# Side-chain swaps in a minibinder against a Uma2 family endonuclease

The binder covers a largely nonpolar surface near the N-terminus of a Uma2 family endonuclease from Bacteroidota, made up of proline-containing loops, a short helix and strands.

Target sequence: METATIQSPPRTMMEVFKSLPEGTLVQLIENNLTMAPAPRPLHQEILNDINFELLKFVKQEQTGTIYTSPIDVYLDDQNIFQPDILFISNDNKGVIRDDGLHGAPDLVIELLSSSTAKYDLHEKKDVYERSGVKEYWIVDPETKEVQGYFLEKGGYGEPVIEKGIIHSRMLDYEFNF

Starting binder, 71 residues: MRRRSSDEAVEEFVKEIREIIKELKRSSSSSRILIEALEQVAGNAGYRPYPQLRKILMDLLRLLEIAEKEE

All structures and outcomes here are computed rather than measured, and real binding may differ. Each step makes swaps in the parent, the best binder so far. Residues belong to the binder unless marked as the target's.

## Step 1

The swaps are phenylalanine in place of Gln40, isoleucine in place of Asn44, leucine in place of Ile66 and tryptophan in place of Glu71. Gln40 and Asn44, on helix 2, hydrogen-bond to the backbone of target Leu33 and Met35 respectively; the other two make little contact.

Bearing these swaps, the binder is predicted to bind far less strongly, and the parent stays. No reliable complex emerges, plausibly because nonpolar side chains cannot supply those hydrogen bonds.

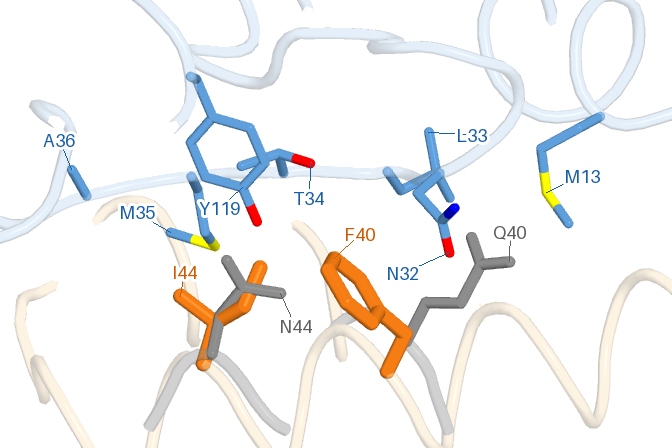
Phenylalanine in place of Gln40 and isoleucine in place of Asn44, overlaid on the parent's pose (old side chains gray, new orange), with target Asn32 to Ala36 in blue. Each close-up shows one of several predicted models, with close polar atoms joined by dashes; only those that persist from model to model count as bonds in the text.

## Step 2

This step puts aspartate in place of Ser31, glutamine in place of Leu34, serine in place of Val41 and alanine in place of Leu53. Ser31 grazes target Pro10, while Leu34 rests against target Pro10 and Val16, Val41 against target Leu33, and Leu53 against target Met35.

The predicted consequence for complex formation is a large loss. The variant has no dependable placement, perhaps because three hydrophobic contacts are weakened together.

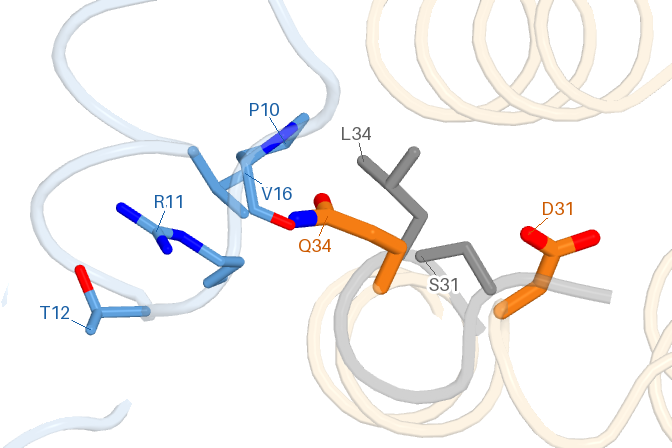
Glutamine in place of Leu34 and aspartate in place of Ser31, overlaid on the parent's pose beside target Pro10 and Val16.

## Step 3

Helix 3 receives valine in place of Ile56 and glutamine in place of Ile66. Ile56 meets target Thr24 and Met35; Ile66 has no regular partner.

In the modelled complex, the variant binds more favorably and becomes the parent. Val56 meets target Val26 and Met35, and Gln40 gains a hydrogen bond to the backbone of target Asn31. The smaller valine may let the binder settle better, though neither swap is tested alone.

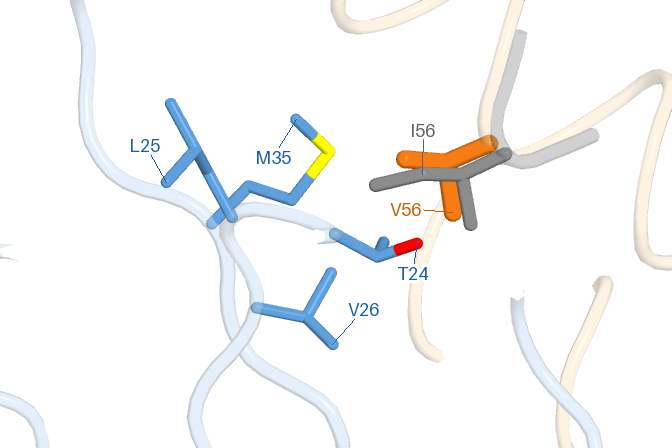
Valine in place of Ile56, with target Thr24, Val26 and Met35.

## Step 4

The single swap is glutamine in place of Asn44, which hydrogen-bonds to the backbone of target Leu33 and Met35 and touches target Thr34.

Per the model, this probably leaves recognition intact, and the parent stays. Gln44 keeps the same contacts, suggesting that an amide of either length serves.

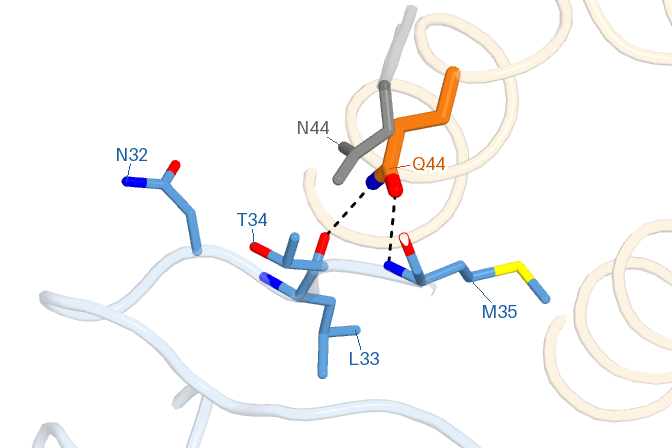
Glutamine in place of Asn44, with target Leu33, Thr34 and Met35.

## Step 5

The swaps are leucine in place of Val56 and leucine in place of Glu70. Val56 contacts target Val26 and Met35, while Glu70 skims target Gln7 to Pro9.

In a word, the prediction is neutral, so neither is kept. Leu56 additionally reaches target Leu20, Leu70 lies along target Ile6 to Pro9, and Gln52 settles against target Met35. The added contact brings no evident benefit.

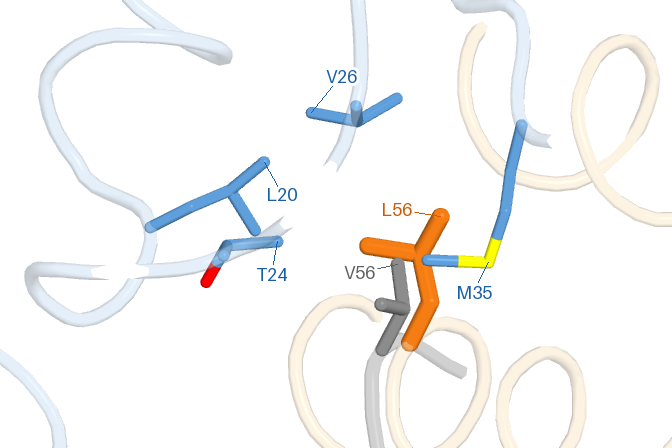
Leucine in place of Val56, with target Leu20, Val26 and Met35.

## Step 6

This step tries alanine in place of Gln52 and phenylalanine in place of Leu53. Both old residues, on helix 3, only brush target Met35, and Gln52 also grazes target Leu25.

Were the binder to adopt them, the expected result would be a large loss of binding. Ala52 contacts target Pro21, and Phe53 target Leu20 and Met35. Accommodating the ring may shift the binder unfavorably.

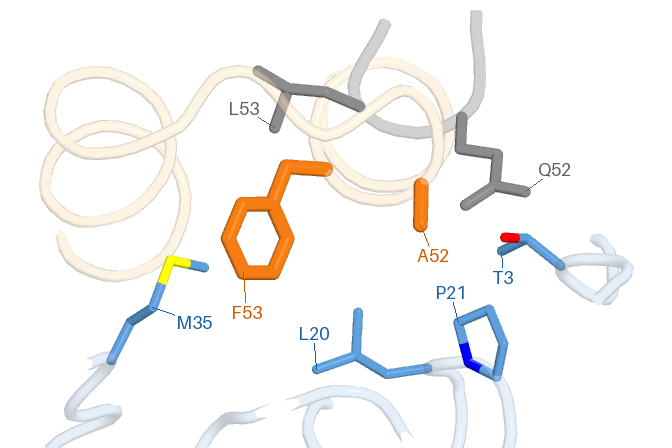
Phenylalanine in place of Leu53 and alanine in place of Gln52, with the parent overlaid on the new pose near target Leu20, Pro21 and Met35.

## Step 7

The variant has leucine in place of Ile33, leucine in place of Tyr47, serine in place of Arg48 and proline in place of Leu53. Ile33, on helix 2, covers target Pro10 to Met13 and Val16. Loop residues Tyr47 and Arg48 graze target Pro37, and Leu53 target Met35.

With these swaps, predicted binding is far weaker. Contacts hardly change and do not explain it; proline may disturb helix 3.

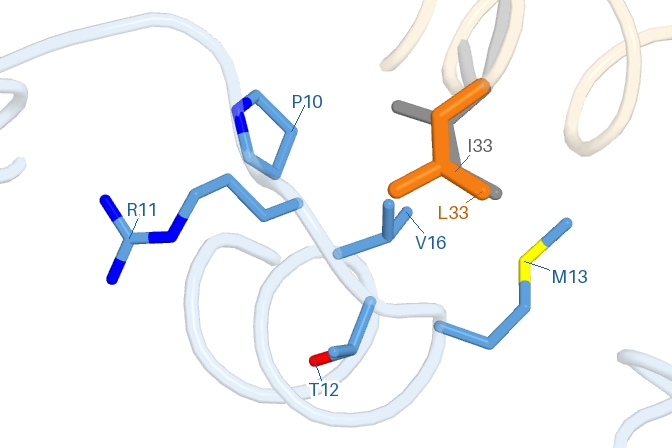
Leucine in place of Ile33, with target Pro10 to Met13 and Val16.

## Step 8

The swaps are tyrosine in place of Glu36, which lies against target Met13 from helix 2, and lysine in place of Glu71, a terminal residue without a steady partner.

The computed effect on complex formation is a large loss. Tyr36 still meets target Met13 and Lys71 remains free, so contacts offer no explanation. The shift toward positive charge might matter.

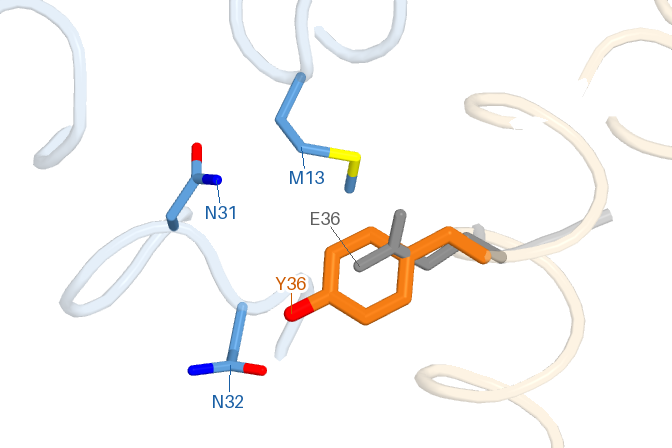
Tyrosine in place of Glu36, with target Met13, Asn31 and Asn32.

## Step 9

The single swap is glutamate in place of Leu60, which sits on helix 3 against target Leu20.

In the prediction, the variant binds far less favorably than the parent and finds no convincing position. Burying a charge against a hydrophobic side chain is the likely cost.

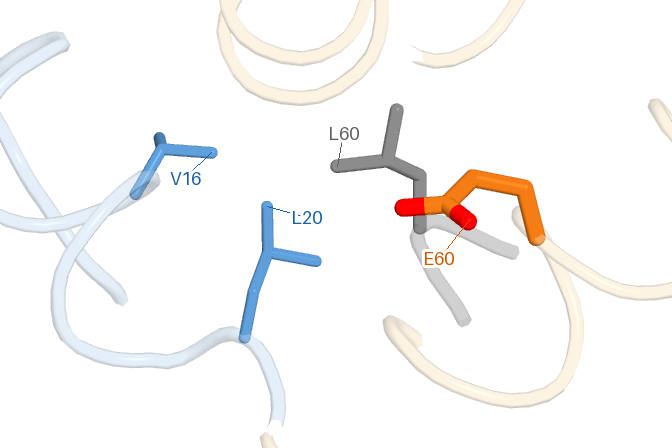
Glutamate in place of Leu60, overlaid on the parent's pose beside target Val16 and Leu20.

## Step 10

This step puts histidine in place of Glu36, methionine in place of Gln40, phenylalanine in place of Tyr47 and serine in place of Leu60. In that order, the old residues touch target Met13, hydrogen-bond to the backbone of target Asn31 and Leu33, graze target Pro37 and contact target Leu20.

Per the model, the set probably impairs recognition severely. The binder's placement becomes uncertain, plausibly from losing both the Gln40 amide and the Leu60 hydrophobic contact.

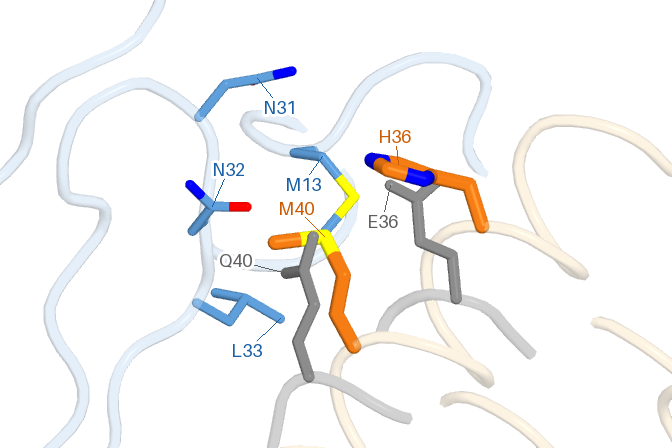
Methionine in place of Gln40 and histidine in place of Glu36, with target Met13 and Asn31 to Leu33.

## Step 11

The swaps are tyrosine in place of Val41, which meets target Leu33, and lysine in place of Leu63, which meets target Ser19.

In short, the predicted outcome is far worse. Lys63 keeps its partner, but Tyr41 contacts target Met35 instead, and Val56 loses that contact. Target Val16 passes from Leu34 to Ala37. The bulky ring may be forcing the interface to rearrange.

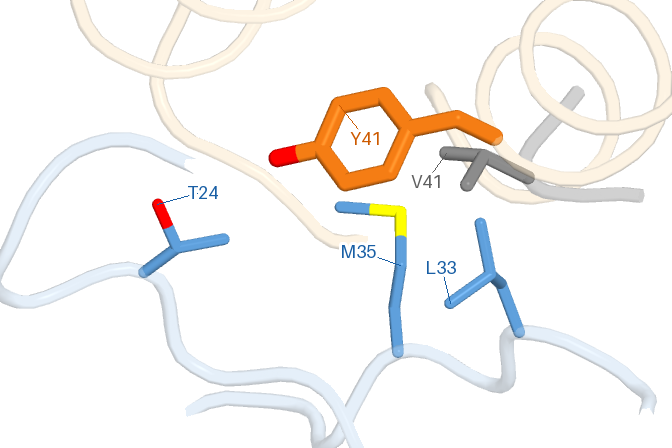
Tyrosine in place of Val41, with target Thr24, Leu33 and Met35.

## Step 12

The variant has leucine in place of Met1, alanine in place of Leu34, glycine in place of Ala37 and glutamate in place of Ala67. Met1 has no lasting contact; Leu34 meets target Pro10 and Val16, Ala37 target Met13, and Ala67 target Pro9.

Were the binder to take these on, a large loss of binding would be expected. No trustworthy complex forms. Reduced hydrophobic packing, a helix-loosening glycine and a new charge could all contribute.

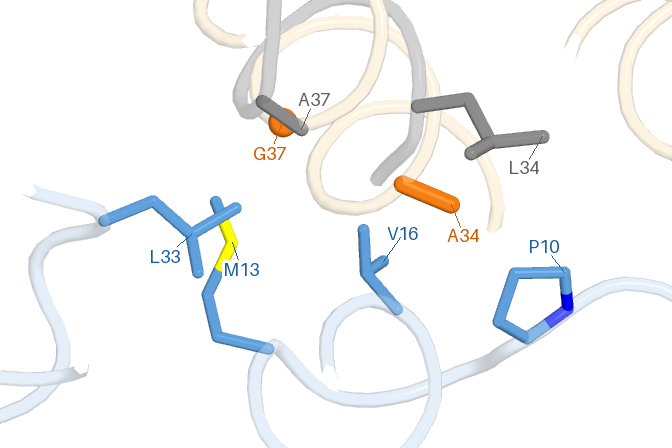
Glycine in place of Ala37 and alanine in place of Leu34, with target Pro10, Met13 and Val16.

## Step 13

The single swap is valine in place of Leu53, which only brushes target Met35.

Bearing it, the binder is predicted to bind more strongly and becomes the parent. Val53 makes fuller contact with target Met35, suggesting that a compact, branched side chain fits this spot better.

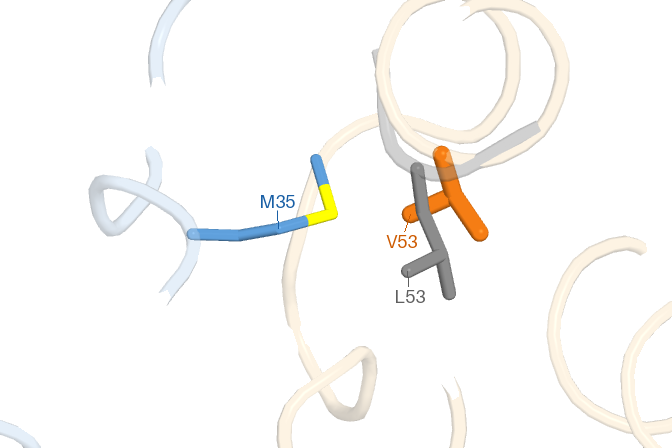
Valine in place of Leu53, with target Met35.

## Step 14

This step tries proline in place of Ser31, arginine in place of Glu36, isoleucine in place of Val41 and tyrosine in place of Asn44. Ser31 grazes target Pro10 and Glu36 meets target Met13. Val41 contacts target Leu33 and Met35, whose backbone Asn44 hydrogen-bonds.

The predicted consequence for complex formation is a loss. Arg36 and Ile41 keep their partners, while Tyr44 trades the backbone bonds for a hydrogen bond to target Tyr119. That trade, or the charge reversal at position 36, may be responsible.

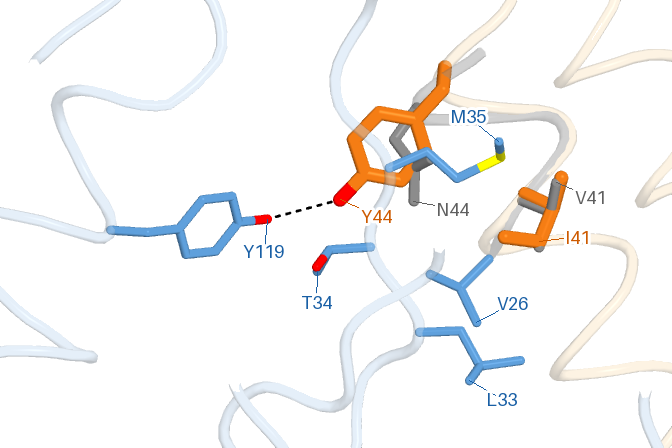
Tyrosine in place of Asn44 and isoleucine in place of Val41, with target Leu33 to Met35 and Tyr119.

## Step 15

The swaps are isoleucine in place of Val41, histidine in place of Arg48, glutamate in place of Arg62 and leucine in place of Glu70. Val41 contacts target Leu33 and Met35, and Arg48 now hydrogen-bonds to the backbone of target Met35 and Ala36. Arg62 has no regular partner, and Glu70 skims target Gln7.

In the modelled complex, the variant binds more favorably and becomes the parent. Ile41 adds target Thr34, Leu70 lines target Ile6 to Pro9, Leu63 reaches target Thr3, and Gln66 bonds to the backbone of target Ile6. His48 only rests against target Met35, which Val53 no longer does. A broader hold on the target's N-terminal segment may outweigh these losses. No single swap can be credited: Ile41 also appears in a losing variant, and Leu70 in a neutral one.

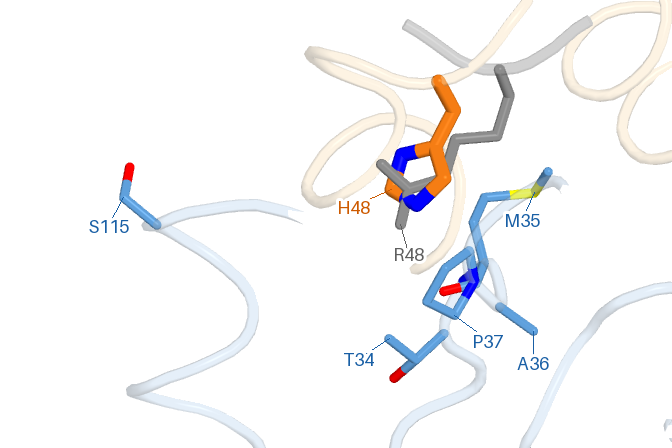
Histidine in place of Arg48, with target Met35, Ala36 and Pro37.

## The resulting design

The best design carries the swaps of steps 3, 13 and 15. It is predicted to bind far better than the start, with a confidently modelled interface.

Final sequence: MRRRSSDEAVEEFVKEIREIIKELKRSSSSSRILIEALEQIAGNAGYHPYPQVRKVLMDLLELLEQAEKLE

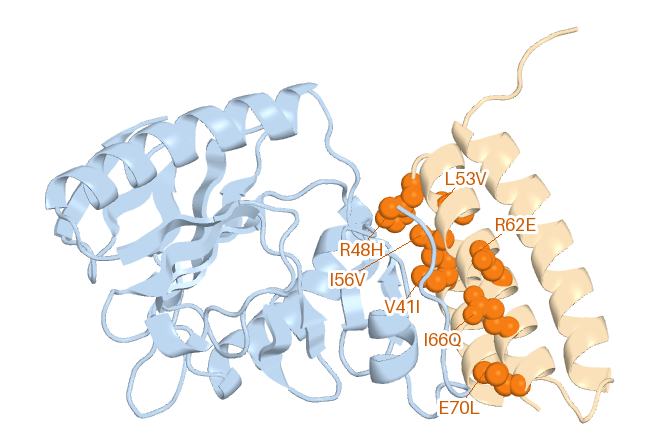
The whole final complex, with the target pale blue, the binder pale orange and side chains that differ from the start as orange spheres.

## What this target wants

The predictions favor an aliphatic core: Ile33, Leu34 and Ala37 over target Pro10 to Val16, valine or isoleucine at position 41 against target Leu33, and Leu60 against target Leu20. Near target Met35, they favor valine at binder position 53 and valine or leucine at 56.

Along the target's strand, they favor amides that bond to its backbone: Gln40, and asparagine or glutamine at position 44. In the best design, Leu63, Gln66, Ala67 and Leu70 extend the interface along the target's N-terminal segment.

The clearest thing to avoid is a negative charge at position 60. Less certainly, because the swaps come in groups, the predictions disfavor aromatic rings at 41, 44 and 53, proline at 53, replacing Glu36, trimming the core, and losing the amides at 40 and 44.